Client: The site on protoporphyrinogen oxidase mixes greasy helical side chains with lysines and an arginine. How does a binder cover the former while accommodating those positive charges?

The target sequence is: MNNIIIYGSHYGATERYAKELSKETNIEAVTFKEIANVNHYDQIIYLGGLYAGGVYGMSKTLKKLKDIKSKKIIIATVGLADPKNEKNIKNIKNHMKKQLDEDIFKNAKIFHLRGAIDYSKLGFIHKTMMKALIIKIKRTSNDKKTSEDTMILETYNKKVDFVDLSSLNEILNEIIL

The starting minibinder, 72 residues long, is: MFIKFTKEEAEDMIEFLEDFADFLKDSKDKKEKELKKIVEKLIKKLKKLLKDSDPPYELGVKELDELEKALE

Backbone model:
């Protein structure tokens, strides 16, 4: 029985969740860029930050999956908007449907977590990338802006930390050990 | 002046910049067309660094400043 935690983190919040989950379960956590063969695992826990085009690293990682029926797939998104807001959840899931094969999306257990960002700790490269993202969001019409887009605009150049490690309890209950 | 970065940071930046260039590809705005050219130039330089050298990589602050000014 092979288990893995895989994460994609731009701002550190997703990594914080992944490392805590690894500590609680004794399952190894790796970034999605370090995973060699995702099909080696029977239970896959993917944590990805919401970014410019959906869930960071998710499609590149999970599109390689075969034999979906034989696998336990858990996905947790990490965003700045309220993860309990039904409109926000619908928007996130709509993006996930576009990133994933239908059979992966229907098979996965999906959870939504709230993240953090501190612009004072971002390096020059990441600050520049956030400026480009702001341009993209401002060009998006108001009726098409998501809750996450709005929070990115509202938190730009600020420090916010909405991380709540207790939100992992639902994910811990889902994990088969 | 140079900014040092890892292979992971370079690959992440390339992925982001390629998505951003694709977002800009059909723009009729002159400023956005120039921005796309700057982004594509930076992508090519980052890819060359990855191909031709080992981490940590170095990028001149001037090229990031060019992108920053174009984003204003």
């Amino acid at each position: 029985m092979n288990n893995i935690i895989i994460y994609g983190s731009h701002y550190g919040a997703t990594e914080r969740y992944a490392k805590e989950l690894s500590k609680e379960t004794n399952i190894e956590a790796v970034t999605f860029k370090e995973i060699a063969n995702v099909n080696h695992y029977d239970q896959i826990i993917y944590l990805g930050g919401l970014y410019a085009g959906g869930v960071y690293g998710m499609s590149k990682t999970l599109k390689k999956l075969k034999d979906i029926k034989s696998k336990k797939i858990i996905i947790a998104t990490v965003g700045l908007a309220d993860p309990k807001n039904e409109k926000n959840i619908k928007n996130i899931k709509n993006h996930m449907k576009k990133q994933l094969d239908e059979d992966i999306f229907k098979n996965a257990k999906i959870f939504h977590l709230r993240g953090a960002i501190d612009y004072s700790k971002l390096g020059f490269i990441h600050k520049t990338m956030m400026k480009a993202l702001i341009i993209k969001i401002k060009r998006t019409s108001n009726d098409k802006k998501t809750s996450e887009d709005t929070m990115i605009l509202e938190t730009y150049n600020k420090k916010v930390d909405f991380v709540d490690l207790s939100s992992l309890n639902e994910i811990l209950n889902e994990i088969i050990l | 002046m140079f900014i040092k970065f890892t292979k992971e940071e370079a690959e992440d930046m390339i992925e982001f910049l390629e998505d951003f260039a694709d977002f800009l590809k059909d723009s009729k705005d002159k400023k956005e067309k120039e921005l796309k050219k700057i982004v594509e130039k930076l992508i090519k330089k980052l890819k060359k660094l990855l191909k031709d050298s080992d981490p940590p990589y170095e990028l001149g602050v001037k090229e990031l400043d060019e992108l920053e000014k174009a984003l204003e």

Consultant: The starting design lays hydrophobic residues, mostly from helices 1 and 3, along the target's stretch from Phe124 to Ile135, while acidic residues pair with the charges nearby. All structures and binding effects here are model predictions, not experimental findings. Each candidate is compared with the template, meaning the best design so far, and every swap is in the binder.

Client: What does Val61Arg do?

Consultant: Computed binding stays about level, so the template stands. Neither valine nor arginine makes a lasting target contact from this helix 3 position.

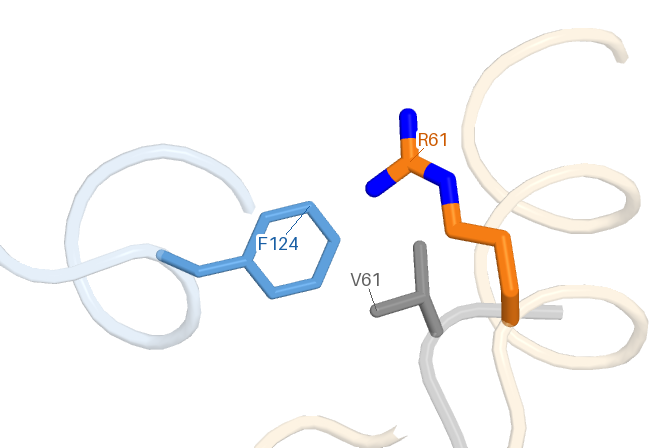
Val61Arg is shown with target Phe124, with the old side chain gray, the new one orange and target residues blue. Here and below, any dashes link polar atoms that lie close in one sampled model; the discussion ignores those that don't recur across predictions.

Client: And Leu71His?

Consultant: The calculation disfavors it. Leu71, late in helix 3, rests against target Ala132 and Ile135, whereas the histidine candidate cannot be placed reliably. A polar ring probably suits that nonpolar patch poorly. Leucine stays.

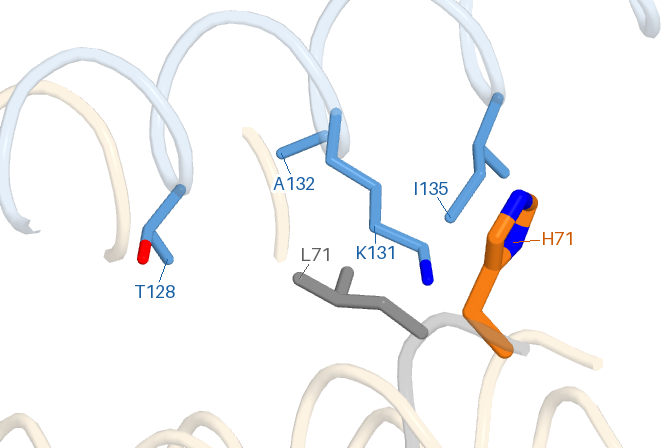
Leu71His is shown with target Thr128, Lys131, Ala132 and Ile135.

Client: How about Glu32Asp + Leu64Val?

Consultant: The modelled interaction is essentially unchanged, and neither swap is kept. Asp32 in helix 2 preserves the salt bridge to target Arg139, and Val64 in helix 3 still meets target Phe124, so both shorter side chains seem to reach. Binder Met13 also picks up target Met129.

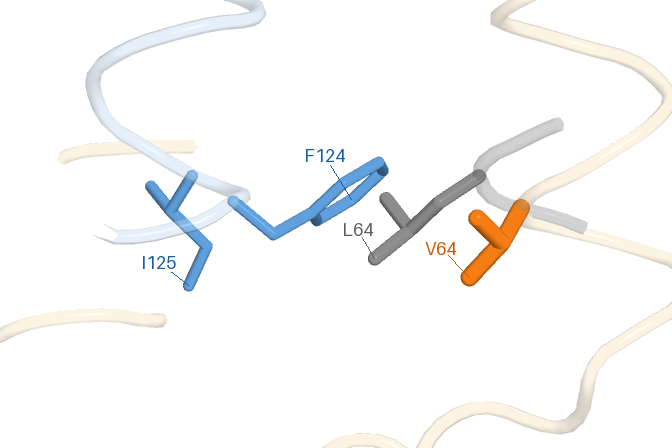
Leu64Val appears beside target Phe124 and Ile125.

Client: What happens with Glu11Ser + Phe16Leu?

Consultant: The pair is predicted to weaken binding and is dropped. In helix 1, Glu11 only grazes target Lys33, while Phe16 nestles among target Tyr51, Met129, Ala132 and Leu133. Losing that ring is the likelier cause, but the swaps come together and the new geometry is uncertain.

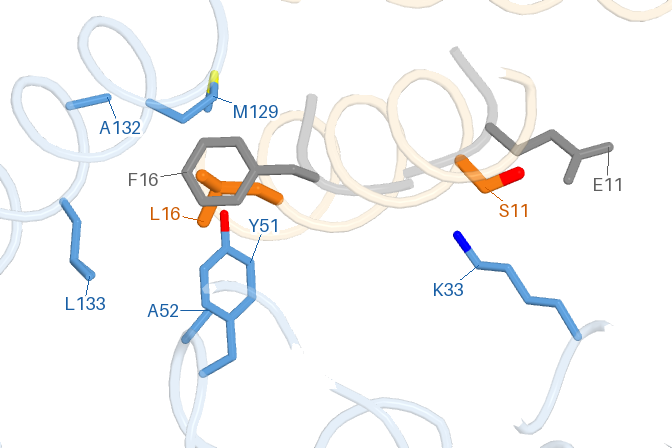
Glu11Ser + Phe16Leu is shown with target residues including Lys33, Tyr51, Met129, Ala132 and Leu133.

Client: And Glu68His?

Consultant: It makes little difference to computed binding, so Glu68 remains. From helix 3, glutamate touches target Phe124 and Lys131, hydrogen-bonds to Thr128 and forms a salt bridge with Lys131. Histidine keeps those partners, with a hydrogen bond replacing the salt bridge, and binder Met13 again reaches target Met129. The charge itself looks dispensable.

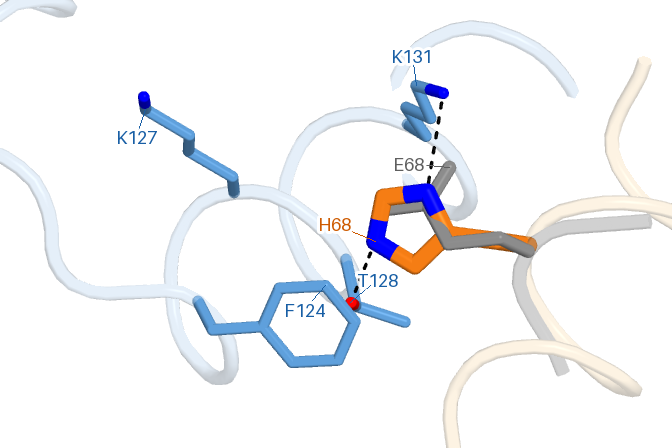
Glu68His appears with target Phe124, Lys127, Thr128 and Lys131.

Client: What about Glu11Lys + Phe20Leu?

Consultant: Computed binding goes down, and the template holds. Phe20 in helix 1 lies against target Ala132, and Glu11 is near target Lys33. The candidate has no dependable bound arrangement, so lost ring contact and charge repulsion are both only possibilities.

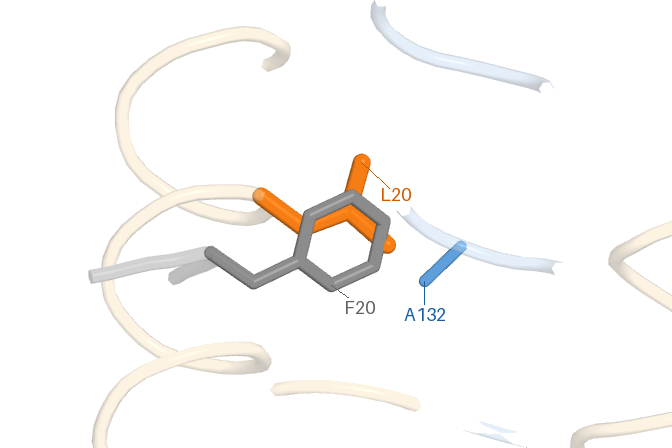
Phe20Leu is shown with target Ala132.

Client: And Phe20Val alone?

Consultant: That is expected to reduce affinity, so Phe20 stays. The placement is again unreliable, but this time the loss belongs to one position. Target Ala132 has only a methyl side chain, and the binder may need a large residue to reach it.

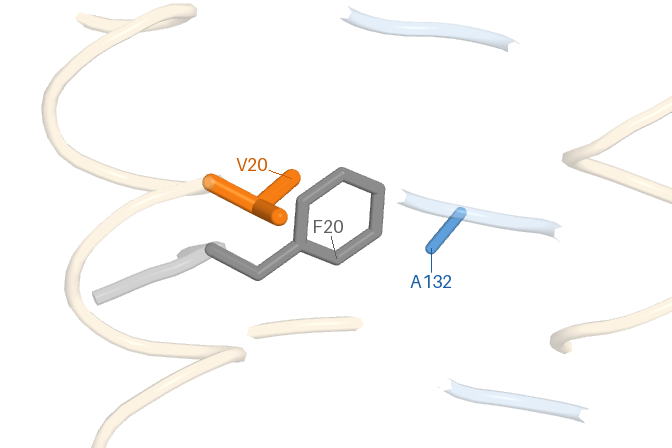
Phe20Val is shown with target Ala132.

Client: How does Ile3Val + Met13Phe fare?

Consultant: The modelled interaction gets much stronger, and this becomes the template. Val3, on the strand, keeps isoleucine's contact with target Phe124. In helix 1, Met13 touches only target Ile125, whereas Phe13 spans Ile125, Thr128 and Met129. A broad, rigid ring plausibly fills that space better, though neither swap is assessed alone.

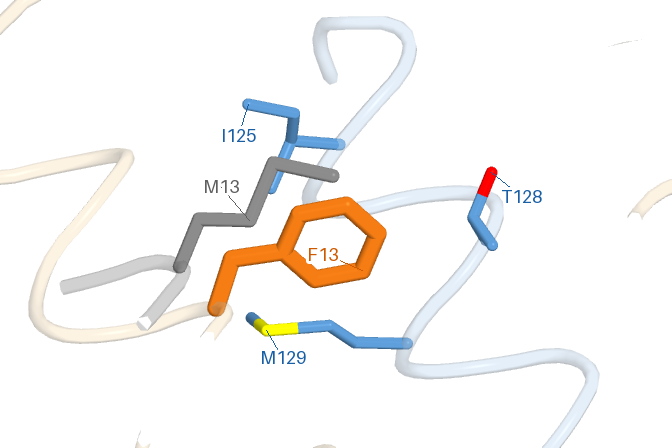
Met13Phe appears with target Ile125, Thr128 and Met129.

Client: What comes of Phe20Leu + Leu67Tyr?

Consultant: Computed binding goes down sharply, and both are discarded. Leu20 scarcely reaches target Ala132, which phenylalanine covers. Tyr67 in helix 3 keeps leucine's contact with target Thr128 and adds a hydrogen bond to its backbone. The loss fits the earlier results for smaller residues at position 20, although tyrosine's bulk may contribute.

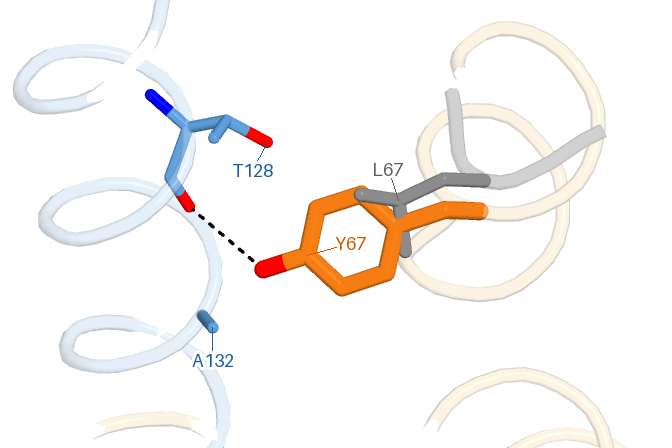
Leu67Tyr is shown with target Thr128 and Ala132.

Client: And Glu72Asn?

Consultant: The calculation is roughly indifferent, so it is not adopted. The terminal glutamate has no persistent partner, while asparagine hydrogen-bonds to target Lys131, and binder Phe16 gains target Ala52. A hydrogen bond at a chain end may be worth little in competition with water.

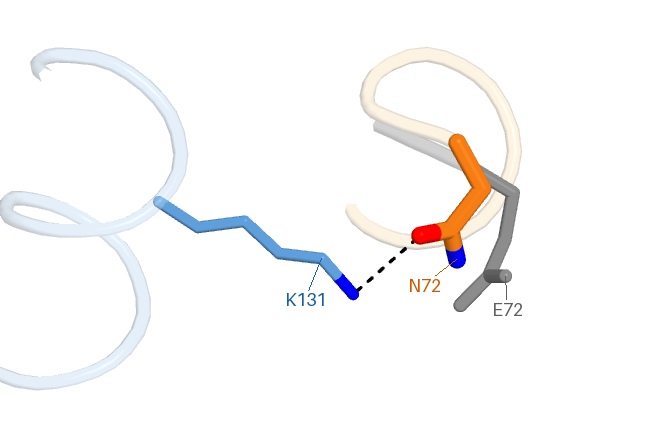
Glu72Asn appears beside target Lys131.

Client: What does Phe5Tyr + Asp12Asn give?

Consultant: It is strongly disfavored by the calculation and is set aside. Tyr5, on the strand, meets target Ile125 as phenylalanine does. Asp12 in helix 1 touches target His10 and Tyr56, hydrogen-bonds to Tyr56 and forms a salt bridge with Lys33. Asn12 makes only hydrogen bonds, to Lys33 and Tyr56. Losing the charge, or bringing a hydroxyl near a greasy surface, could be costly. A new contact between binder Phe20 and target Lys136 does not compensate.

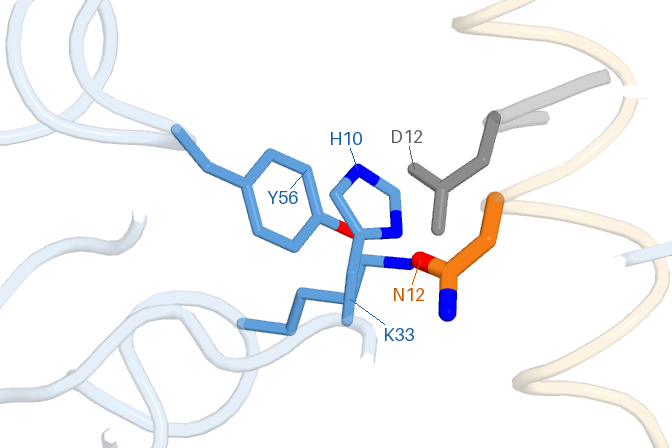
Asp12Asn is shown with target His10, Lys33 and Tyr56.

Client: How about Glu8Gln + Glu32Asp?

Consultant: Computed binding goes up, and both enter the template. Gln8 in helix 1 leans on target Lys33 as glutamate does. Asp32 keeps the salt bridge to target Arg139 with less surface contact, and binder Asp12 loses its bridge to target Lys33. These contacts do not explain the gain.

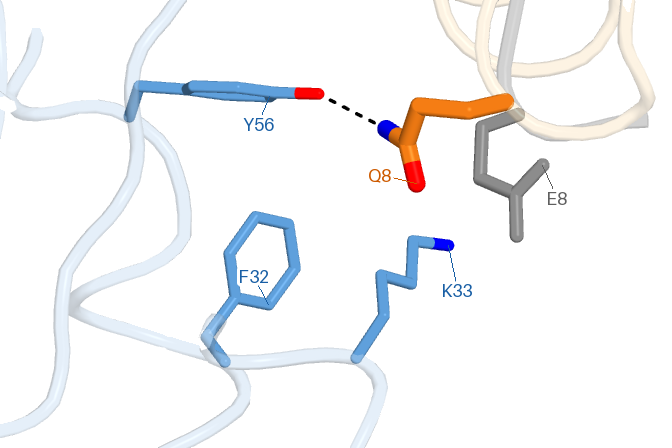
Glu8Gln appears with target Phe32, Lys33 and Tyr56.

Client: And Glu9Leu?

Consultant: This swap is expected to enhance affinity and is carried forward. Glu9 in helix 1 has no stable target contact, but leucine settles against target Ile125 and His126. It probably extends the hydrophobic cover that binder Phe5 and Phe13 already give target Ile125.

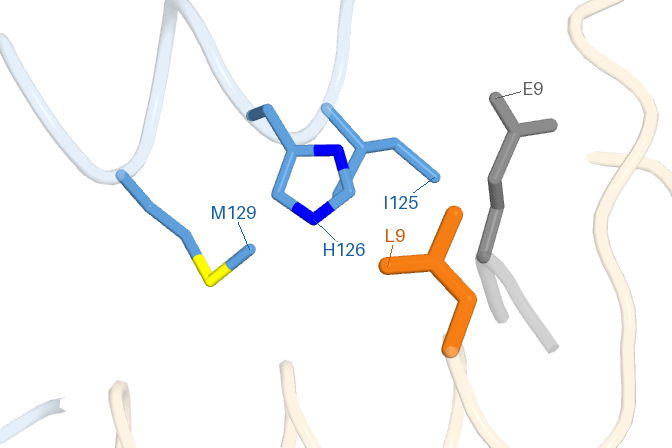
Glu9Leu is shown with target Ile125, His126 and Met129.

Client: What about Leu9Glu + Glu63Asp?

Consultant: The modelled interaction gets weaker, so the template stands. Glu9 gives up target Ile125 and merely brushes His126, and binder Gln8 loses a hydrogen bond to target Lys60. Position 63 in helix 3 has no regular target partner with either residue, which points to the loss of leucine.

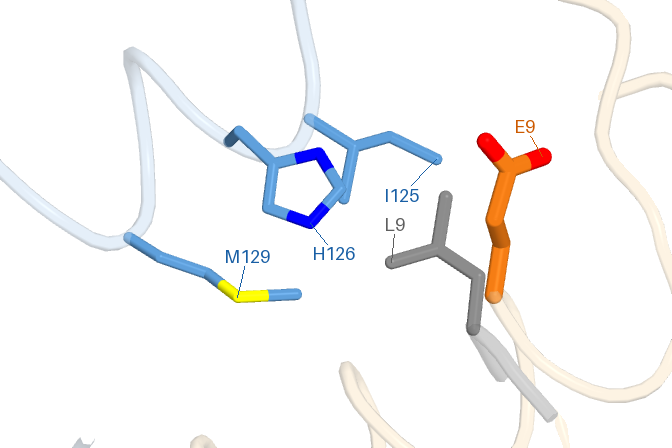
Leu9Glu is shown with target Ile125, His126 and Met129.

Client: And Asp12Leu + Phe13Met?

Consultant: Together they are predicted to weaken binding greatly, and neither is kept. Leu12 touches target His10, Tyr56 and His126 but cannot make aspartate's hydrogen bond to Tyr56. Met13 meets target Ile125 and Met129, just as Phe13 does in this template.

Other contacts shift too. Binder Glu15, Phe16 and Phe20 gain target Tyr56, Tyr51 and Ile135 respectively, while binder Val3 loses target Phe124 and binder Gln8 loses target Phe32 and Lys60. The missing hydrogen bond, the missing ring or both may alter how the binder sits.

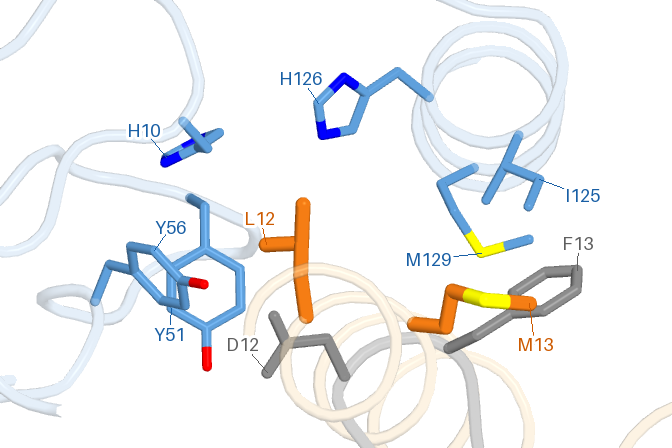
Asp12Leu + Phe13Met appears with target His10, Tyr51, Tyr56, Ile125, His126 and Met129.

Client: What does Leu71Met do?

Consultant: Predicted affinity hardly moves, and leucine stays. Both side chains lie against target Lys131, Ala132 and Ile135. Alongside the histidine result, this suggests that nonpolar character matters more here than exact shape.

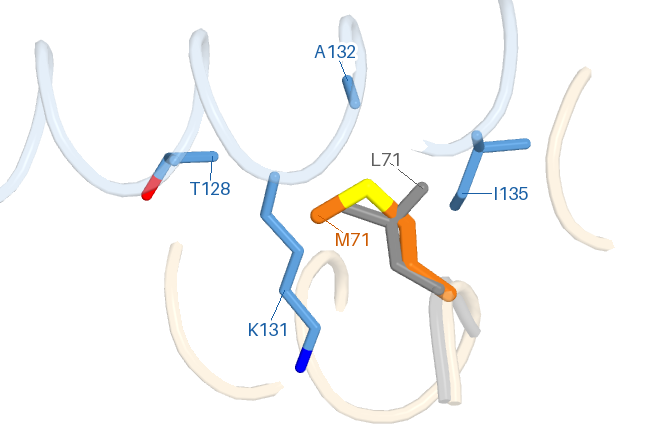
Leu71Met is shown with target Thr128, Lys131, Ala132 and Ile135.

Client: Which design comes out best overall?

Consultant: The one carrying Ile3Val + Glu8Gln + Glu9Leu + Met13Phe + Glu32Asp. Its computed binding is far stronger than the starting design's, and its interface is predicted with confidence.

Its sequence is: MFVKFTKQLAEDFIEFLEDFADFLKDSKDKKDKELKKIVEKLIKKLKKLLKDSDPPYELGVKELDELEKALE

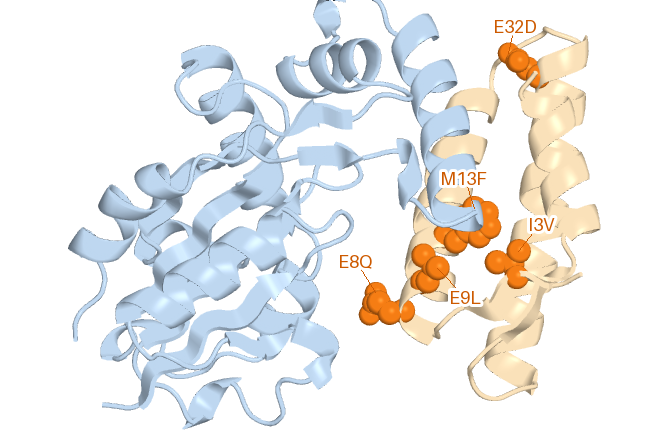
The whole final complex has the target in pale blue and the binder in pale orange, with side chains that differ from the start as orange spheres.

Client: So what does this target want from a binder?

Consultant: The predictions favor a broad hydrophobic face on helix 1. That means leucine at binder position 9 and phenylalanines at 13, 16 and 20, covering target Ile125, His126, Met129, Ala132 and Leu133. Single swaps support positions 9 and 20, while the case for 13 and 16 rests on pairs. Nonpolar residues at binder positions 3, 5 and 64 cover target Phe124 and Ile125, and leucine or methionine at 71 meets target Ile135.

Around that face, the favored design keeps polar partners: binder Asp12 hydrogen-bonds to target Tyr56, binder Gln8 and Glu11 engage target Lys60, and binder Asp19 and Asp32 pair with target Lys136 and Arg139. The swaps at binder positions 61, 68 and 72 change little.

The predictions argue against shrinking binder Phe20, placing glutamate at 9 or placing histidine at 71. With less certainty, since those swaps come in pairs, they also discourage replacing binder Asp12, removing the rings at 13 or 16, and introducing tyrosine at 5 or 67.